# Design review: an antibody Fv against a MerR family transcriptional regulator

Target, a MerR family transcriptional regulator: MAMTTPTITRYTIGEASRRSGFSMDTLRYYEKIGLLVDVDRSSTGHRCFTDEDLGWLGTLKCLRDTGMPVADMLAFAELTRAGDHTIPQRVALLESHHARVSEHIADLRTKHDGIAAKIAWYRGVLDG

Starting Fv: VH: EVTLKESGPALVKPTQTLTLTCTFSGFTSDPSFVKFGWIRQPPGKALEWLANILLPDLKFYNPSLKNRLTISKDTSKNQVVLTMTNMDPVDTATYYCAREGLLAFDVWGQGTMVTVSS VL: DIQMTQSPSSLSASVGDRVTITCLASEDIINELAWYQQKPGKAPKLLIYAADNLQSGVPSRFSGSGSGTDYTLTISSLQPEDFATYYCQQSVLPPLTFGGGTKVEIK

In silico complex, binder last:
């Protein structure tokens, strides 16, 4: 196999949905509000996603699944599009989100420990 | 324990500028990464969001009041400050400072009542 | 702007009753909805975040449900301390907006 002209893989909205984990309605909504920009259209008007679009959706999925509000995701997207001079602001935004997620993890850990204690109590009942 | 306390004048005359200070304490993490907001409530009425701030360049304002509001955060003084210009009797309300956690305001101050009258 | 329509504006119920409060958003808010309780003269208190997540320290008789534009707060067995006004709030896009409130009176 020889290296030839690069090709751009294109994905339908259904393929992008399956690969990103976002519903098709969420993808349409994200384009409407500006989280997705410059999504290509086919000659018949259907959305065409690139590998670059999927990479970006992977970033959005991580932020969303960890509880970042859509408004903050929009701010991050706008900073990213503005160029490298905004990297400090992007870091600060991500650090803030990371700190909030860390608080949530600590709370879940406490609850997980509580469940372990309850299991031990019931096992004691069974043994007695 | 995270605590928030609002302070400022109880009485303001029409056209004057209101400055409210929220003093925070009890954070175990760097408060420069904490998102704060201001919400007000006119007597007997619903809550109204005014502004929030995470970073000096990351602020949001209620657009119905945008030209009247300024929000800032000074972590060296443990303060969030709201300034509201051209006060009017309809702005009479209890003003709350709050921390925005994951998708909600999870810590609130006790509120401060501001009356606007001649 | 996303408008939040809350109903009913008030209700009276007896201790032990199941109480249901609804909140309609003018557009899909993708489960970014919070419920707050406010007692007279006090600050609001977070009950439910992200539509159906119970805030730490909130009694399990409170629950949230819904999706899209339609959301519900349920109190499974009303207690005397649940006399309060309840607010929903969306956090999808600024301006962050609250419902008009539901006053629950215990009779």
């Amino acid at each position: 196999m020889a290296m030839t002209t690069p090709t751009i893989t294109r994905y339908t909205i259904g393929e992008a949905s399956r690969r990103s984990g976002f519903s098709m309605d969420t993808l349409r909504y994200y384009e409407k509000i500006g989280l997705l920009v410059d999504v290509d259209r086919s000659s018949t008007g259907h959305r065409c996603f690139t590998d670059e679009d999927l990479g970006w959706l992977g970033t959005l999925k991580c932020l969303r699944d960890t509880g970042m509000p859509v408004a903050d995701m929009l701010a991050f997207a706008e900073l990213t599009r503005a160029g490298d001079h905004t990297i400090p602001q992007r870091v600060a935004l991500l650090e803030s989100h990371h700190a909030r997620v860390s608080e949530h993890i600590a709370d879940l850990r406490t609850k997980h420990d509580g469940i372990a204690a309850k299991i031990a109590w019931y096992r004691g009942v069974l043994d007695g | 324990e995270v605590t928030l306390k609002e302070s400022g004048p109880a009485l303001v005359k029409p056209t004057q500028t209101l400055t409210l200070t929220c003093t925070f304490s009890g954070f175990t993490s760097d408060p420069s990464f904490v998102k704060f907001g201001w919400i007000r409530q006119p007597p007997g009425k619903a809550l109204e969001w005014l502004a929030n701030i995470l970073l000096p360049d990351l602020k949001f304002y209620n657009p119905s009041l945008k030209n009247r509001l300024t929000i800032s955060k000074d972590t060296s003084k443990n303060q969030v400050v709201l300034t509201m210009t051209n006060m009017d009797p309809v702005d009479t309300a209890t003003y709350y400072c709050a921390r925005e956690g994951l998708l909600a305001f999870d810590v609130w101050g006790q509120g401060t009542m501001v009356t606007v009258s001649s | 702007d996303i408008q939040m329509t809350q109903s009913p504006s008030s209700l009276s119920a007896s201790v032990g009753d199941r109480v249901t409060i609804t909140c309609l958003a003018s557009e899909d808010i993708i489960n970014e909805l919070a419920w707050y309780q406010q007692k007279p003269g006090k600050a609001p208190k977070l009950l439910i975040y992200a539509a159906d997540n119970l805030q730490s320290g909130v009694p399990s008789r409170f629950s949230g449900s819904g999706s899209g534009t339609d959301y519900t707060l349920t109190i499974s067995s009303l207690q005397p301390e649940d006399f309060a006004t309840y607010y929903c709030q969306q956090s999808v896009l600024p301006p962050l907006t609250f419902g008009g409130g539901t006053k629950v009176e215990i009779k």

The site was mostly helical, with a short loop at target G67, M68 and P69. The light chain met target R64 and the stretch from P69 to A71. The heavy chain touched the loop, lay along the target helix from Q89 to H104, and formed salt bridges to target D72 and E103.

All structures and binding outcomes here were a computer model's predictions about the interface, not measurements. Numbering is sequential along each chain, and antibody residues are marked heavy-chain or light-chain. Each step was made on, and compared with, the best design so far, called the baseline.

## 1. Heavy-chain position 103

Mutating L to Y at heavy-chain position 103, in CDR-H3, was predicted to be harmful. The leucine had rested against target P69, whereas the tyrosine variant could not be placed reliably on the target. A larger ring may fit poorly beside this loop, though there were no dependable new contacts to confirm that. Leucine stayed.

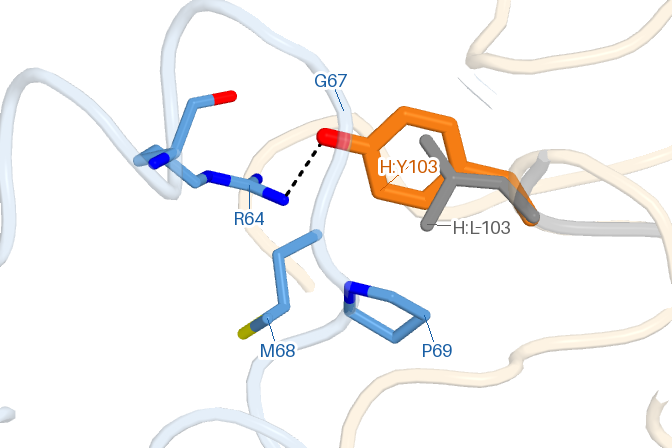
Heavy-chain L to Y at position 103, with the old side chain in gray, the new one in orange, and target R64, G67, M68 and P69 in blue. Each close-up shows one of several predicted models, with close polar atoms joined by dashes; only those that persist from model to model count as bonds in the text.

## 2. Heavy-chain position 102

Next door in CDR-H3, L to Y at heavy-chain position 102 left predicted binding about the same. Leucine had touched target G67 and H104. Tyrosine hydrogen-bonded to the backbone of target G67 and lay against G67, P69 and R100. Among other shifts, the salt bridge from heavy-chain R99 to target E103 disappeared, so gains and losses may have cancelled. The mutation was not kept.

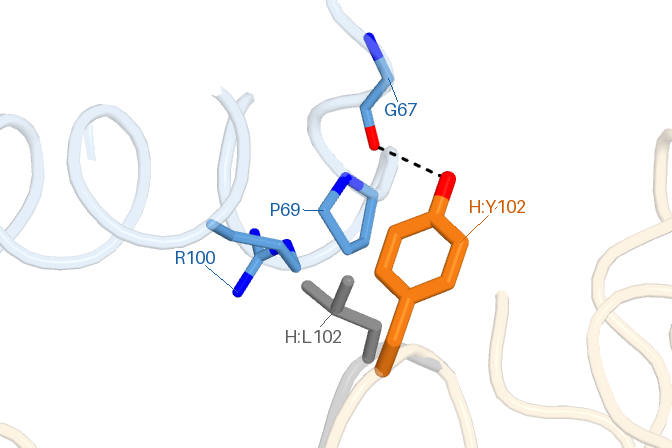
Heavy-chain L to Y at position 102, with the old binder laid onto the new pose, beside target G67, P69 and R100.

## 3. Light-chain position 92

In CDR-L3, V to I at light-chain position 92 was predicted to be harmless but no improvement. Both residues touched target V70 and made a backbone-to-backbone hydrogen bond with target A71. The longer isoleucine also reached target Y29, while light-chain I30 stopped packing against target R64. The baseline kept valine.

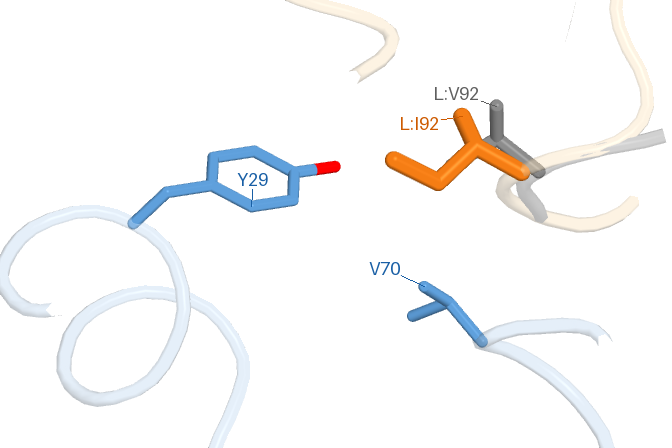
Light-chain V to I at position 92, with target Y29 and V70.

## 4. Light-chain position 32

With E to H at light-chain position 32, in CDR-L1, the Fv was predicted to bind more weakly. Glutamate had formed a salt bridge with target R64, hydrogen-bonded to the backbone of target V70, and packed against both residues and P69. The histidine variant had no trustworthy bound structure and was dropped. A largely neutral ring was probably a poor substitute for the carboxylate.

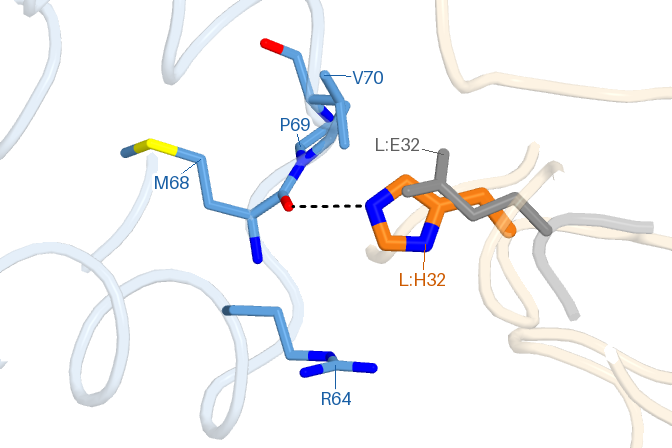
Light-chain E to H at position 32, near target R64, M68, P69 and V70.

## 5. Light-chain position 30

With I to Q at light-chain position 30, also in CDR-L1, the Fv was predicted to bind much more tightly. Isoleucine had leaned on target R64 and V70. Glutamine lay against target Y29 instead, and the backbone hydrogen bond to target R64 remained. A longer, polar side chain may suit that tyrosine's surroundings, although this modest exchange of contacts did not explain the size of the gain. This variant became the baseline.

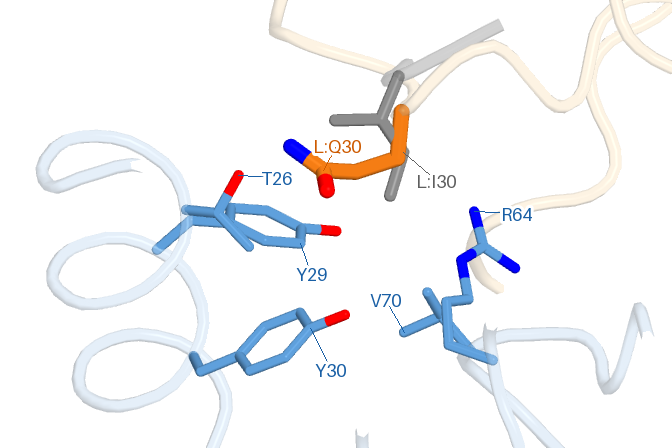
Light-chain I to Q at position 30, with target T26, Y29, Y30, R64 and V70.

## 6. Heavy-chain positions 99 and 102

Two heavy-chain CDR-H3 mutations, R to M at position 99 and L to E at position 102, were together predicted to be harmful. Methionine gave up the salt bridge to target E103 and found no lasting contact. Leucine had packed against target R100 and H104 in this baseline, but glutamate only grazed H104. Some CDR-H2 packing also disappeared. Either mutation could have been responsible, and neither was kept.

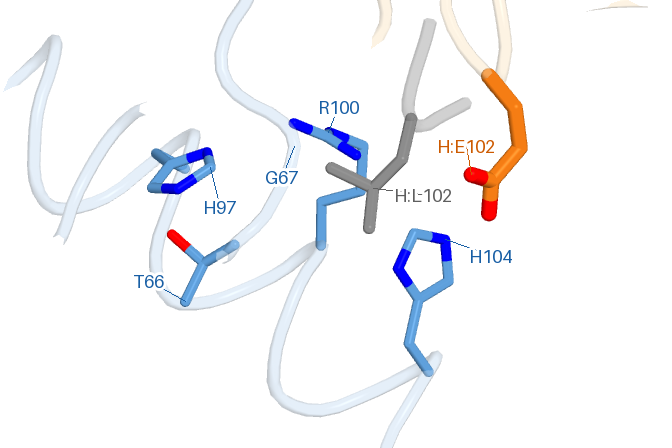
Heavy-chain L to E at position 102, with target T66, G67, H97, R100 and H104.

## 7. Heavy-chain positions 35 and 99

This step combined heavy-chain K to A at position 35, in CDR-H1, with R to D at position 99, and was predicted to be very harmful. The lysine had paired with target D72 and the arginine with target E103. Without them, no convincing complex emerged. Removing both positive charges and adding a negative one plausibly mismatched these acidic partners, but the two effects could not be separated. The baseline stood.

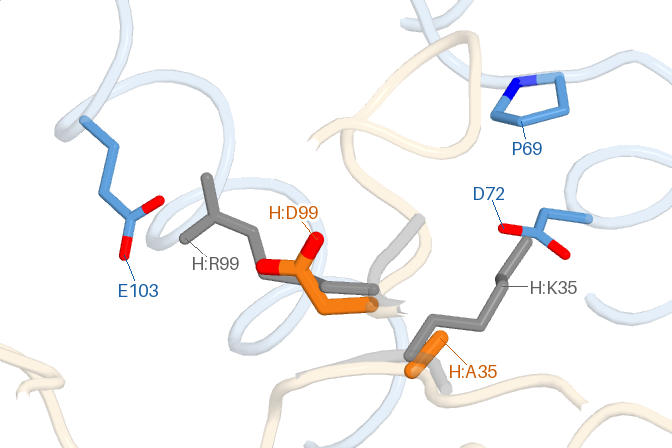
Heavy-chain K to A at position 35 and R to D at position 99, laid onto the earlier design's pose, with target P69, D72 and E103.

## 8. Heavy-chain position 101 and light-chain position 49

A variant with G to Q at heavy-chain position 101, in CDR-H3, and Y to H at light-chain position 49, in the framework, was predicted to bind far more weakly. The glycine had only brushed target R100, and the tyrosine target H104. Such slight contacts did not explain the loss, and the variant's placement was uncertain. One or both residues may have supported the shape of CDR-H3. Both mutations were discarded.

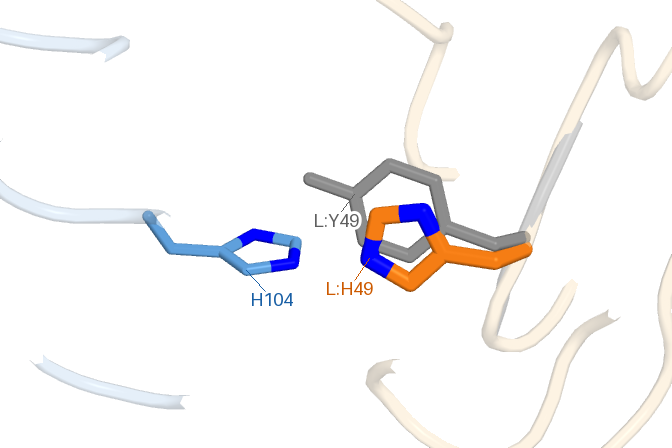
Light-chain Y to H at position 49, laid onto the earlier design's pose, beside target H104.

## 9. Light-chain position 32

Changing E to Q at light-chain position 32 was predicted to weaken binding. Glutamine hydrogen-bonded to the target backbone at M68 and V70 and still touched P69, but the salt bridge to target R64 was gone. Light-chain Q30 also lost its backbone hydrogen bond to that arginine. Because glutamine is nearly the same shape as glutamate, this step and step 4 suggested that the negative charge mattered. Glutamate stayed.

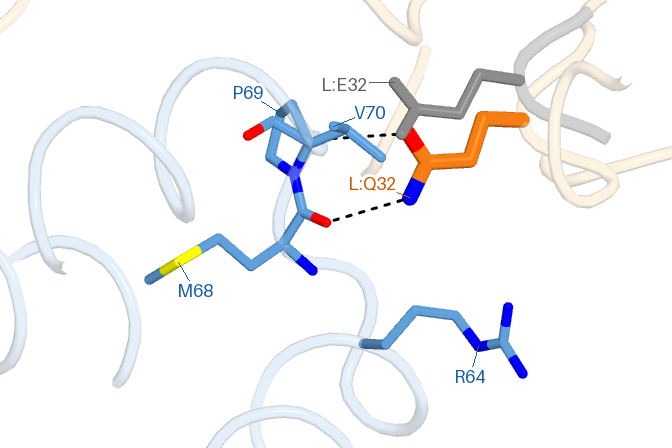
Light-chain E to Q at position 32, with target R64, M68, P69 and V70.

## 10. Heavy-chain position 33

In CDR-H1, F to M at heavy-chain position 33 made little difference to predicted binding. Methionine reproduced the packing against target E95 and S96, along with the backbone hydrogen bond to S96. An aromatic ring therefore seemed unnecessary here, but the baseline was left as it was.

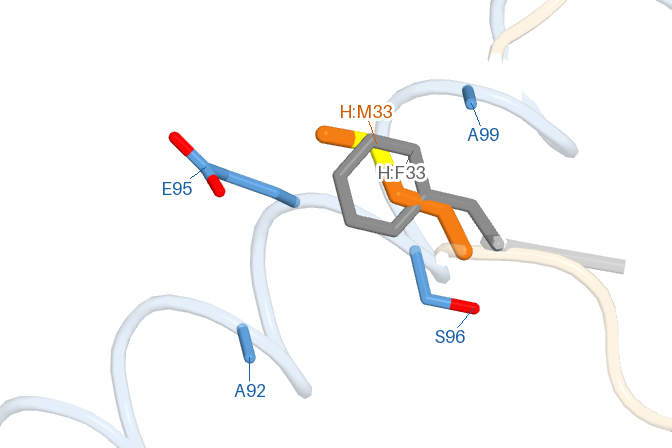
Heavy-chain F to M at position 33, beside target A92, E95, S96 and A99.

## 11. Heavy-chain positions 99 and 103

Pairing heavy-chain R to Y at position 99 with L to E at position 103 gave an Fv predicted to bind much more weakly. The old residues had supplied the salt bridge to target E103 and the packing against target P69, and the variant had no well-defined binding position. Losing the charge pair, putting a carboxylate against nonpolar proline, or both could account for this. Neither mutation was carried forward.

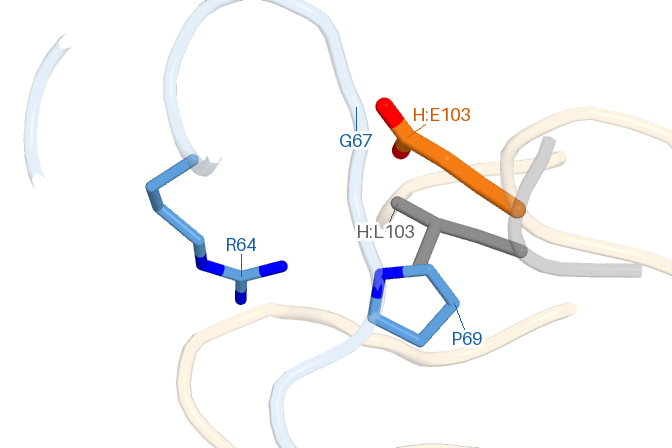
Heavy-chain L to E at position 103, with target R64, G67 and P69.

## 12. Light-chain position 94

Mutating P to R at light-chain position 94, in CDR-L3, was predicted to be very helpful. Proline had simply rested against target A71. Arginine kept that contact, hydrogen-bonded to the same residue's backbone, and formed a salt bridge with target D72. Several heavy-chain contacts shifted too, including a new backbone hydrogen bond from heavy-chain F33 to target R100. Giving target D72 a second positive partner, alongside heavy-chain K35, was the likeliest reason for the gain. The mutation entered the baseline.

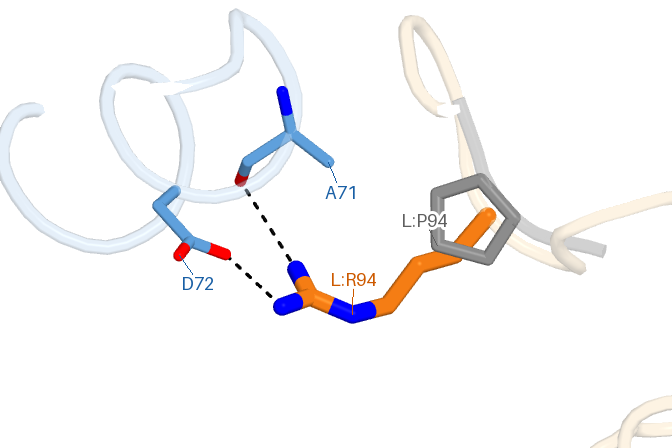
Light-chain P to R at position 94, with target A71 and D72.

## 13. Light-chain position 27

The CDR-L1 mutation E to M at light-chain position 27 was predicted to be neutral. Glutamate had made no consistent target contact. Methionine reached target Y29, and neighbouring light-chain D28 gained packing and a backbone hydrogen bond there, while heavy-chain L54 lost touch with target L93. More contact with that tyrosine was apparently not enough, and the mutation was set aside.

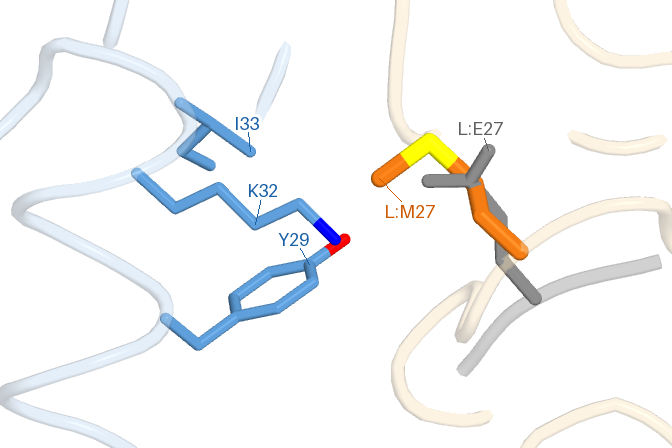
Light-chain E to M at position 27, near target Y29, K32 and I33.

## 14. Heavy-chain position 29

After S to N at heavy-chain position 29, in CDR-H1, the Fv was predicted to bind about as tightly as before. Serine had hydrogen-bonded to target R100, and asparagine bonded to target E103 instead, one helical turn away. This looked like an even trade, and serine remained.

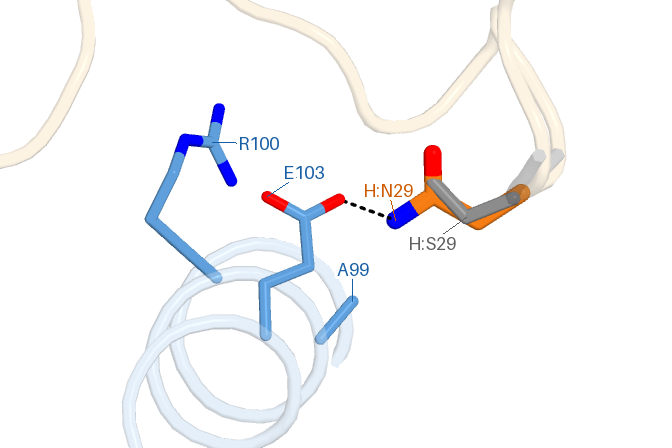
Heavy-chain S to N at position 29, with target A99, R100 and E103.

## 15. Heavy-chain position 35

A charge reversal, K to E at heavy-chain position 35, was predicted to be harmful. Lysine had formed a salt bridge with target D72. Glutamate made one with target R100, but also placed a negative charge close to target D72, and nearby heavy-chain contacts rearranged. The new pairing apparently could not offset turning an attraction into a repulsion, so lysine stayed.

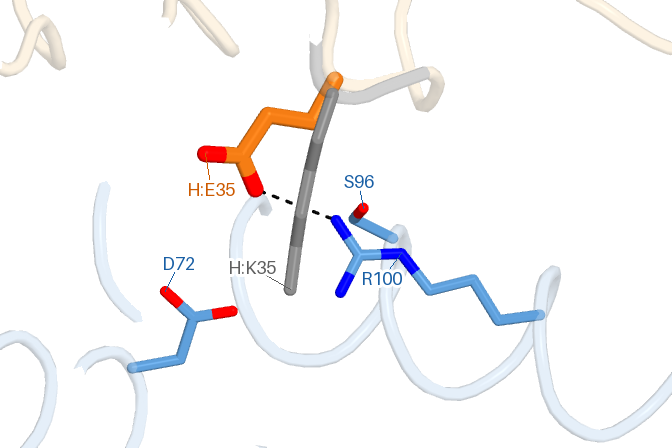
Heavy-chain K to E at position 35, with target D72, S96 and R100.

## 16. Light-chain position 30

The variant carrying Q to D at light-chain position 30 was predicted to bind more weakly. Aspartate kept the backbone hydrogen bond to target R64 and added a salt bridge to it, but no longer lay against target Y29. Of the three residues compared here, only glutamine packed against that ring, suggesting that reach mattered more than charge at this position. Glutamine was retained.

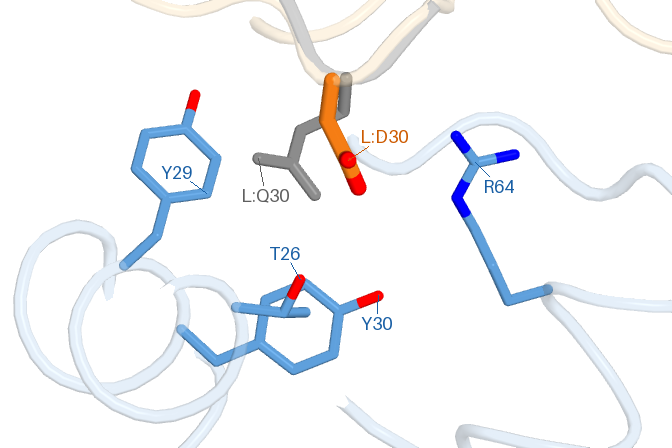
Light-chain Q to D at position 30, beside target T26, Y29, Y30 and R64.

## 17. Heavy-chain position 33 and light-chain position 91

Together, F to V at heavy-chain position 33 and S to W at light-chain position 91, in CDR-L3, were predicted to be helpful. Valine kept the packing and backbone hydrogen bond with target S96, but lost the contacts with target E95 and R100. Serine had only skimmed target P69, V70 and A71, whereas tryptophan packed against P69 and made a backbone-to-backbone hydrogen bond with A71. Heavy-chain L103 gained a similar bond with target G67. A closer fit around the target loop may explain the gain, but neither mutation was tested alone. Both were kept.

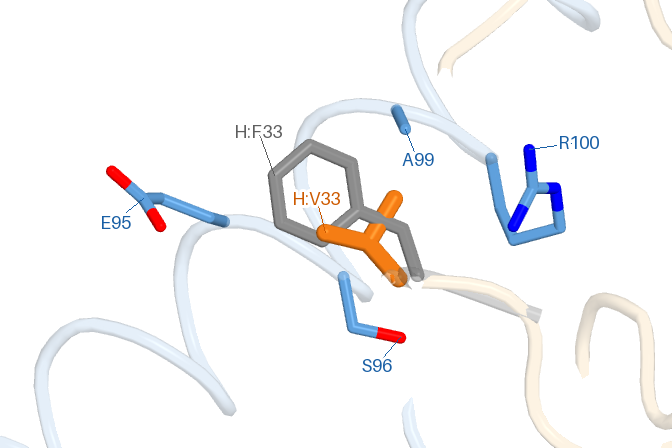
Heavy-chain F to V at position 33, with target E95, S96, A99 and R100.

## The final design

The best design overall came from step 17: VH: EVTLKESGPALVKPTQTLTLTCTFSGFTSDPSVVKFGWIRQPPGKALEWLANILLPDLKFYNPSLKNRLTISKDTSKNQVVLTMTNMDPVDTATYYCAREGLLAFDVWGQGTMVTVSS VL: DIQMTQSPSSLSASVGDRVTITCLASEDIQNELAWYQQKPGKAPKLLIYAADNLQSGVPSRFSGSGSGTDYTLTISSLQPEDFATYYCQQWVLRPLTFGGGTKVEIK

It carried light-chain I to Q at position 30, S to W at position 91 and P to R at position 94, plus heavy-chain F to V at position 33. It was predicted to bind much more tightly than the starting Fv, with a confidently modelled interface.

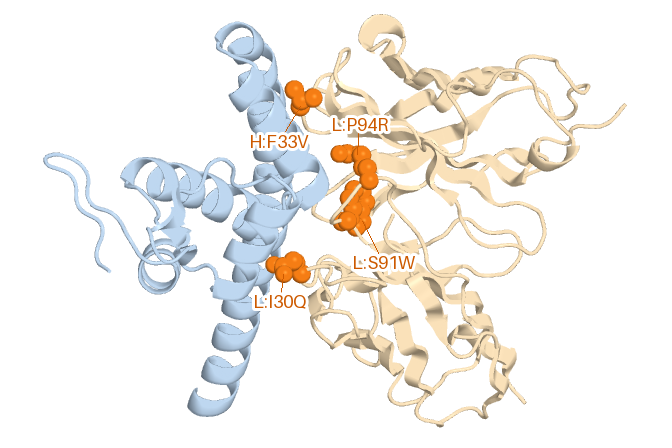
The whole final complex, with the target in pale blue, the binder in pale orange, and side chains that differ from the start as orange spheres.

## What this target wants from a binder

The predictions favored positive side chains facing target D72, supplied by heavy-chain K35 and light-chain R94. They also favored a long, neutral, polar residue at light-chain position 30, where glutamine lay against target Y29 and, in the final complex, hydrogen-bonded to target T26. Heavy-chain R99, opposite target E103, looked worth preserving, although it was only ever replaced alongside another mutation.

Around target G67 to A71, the favored design combined nonpolar packing with backbone hydrogen bonds, through heavy-chain L103 and light-chain W91 and V92. Glutamate was preferred at light-chain position 32, though its salt bridge to target R64 was absent from the final complex. There was some latitude at heavy-chain positions 29, 33 and 102 and light-chain positions 27 and 92, each of which accepted a substitute with little predicted change.

The predictions argued against acids at heavy-chain position 35 or light-chain position 30, even when they formed new salt bridges, and against tyrosine at heavy-chain position 103. On the less direct evidence of paired mutations, they also disfavored acids at heavy-chain positions 102 and 103, and changing heavy-chain G101 together with light-chain Y49.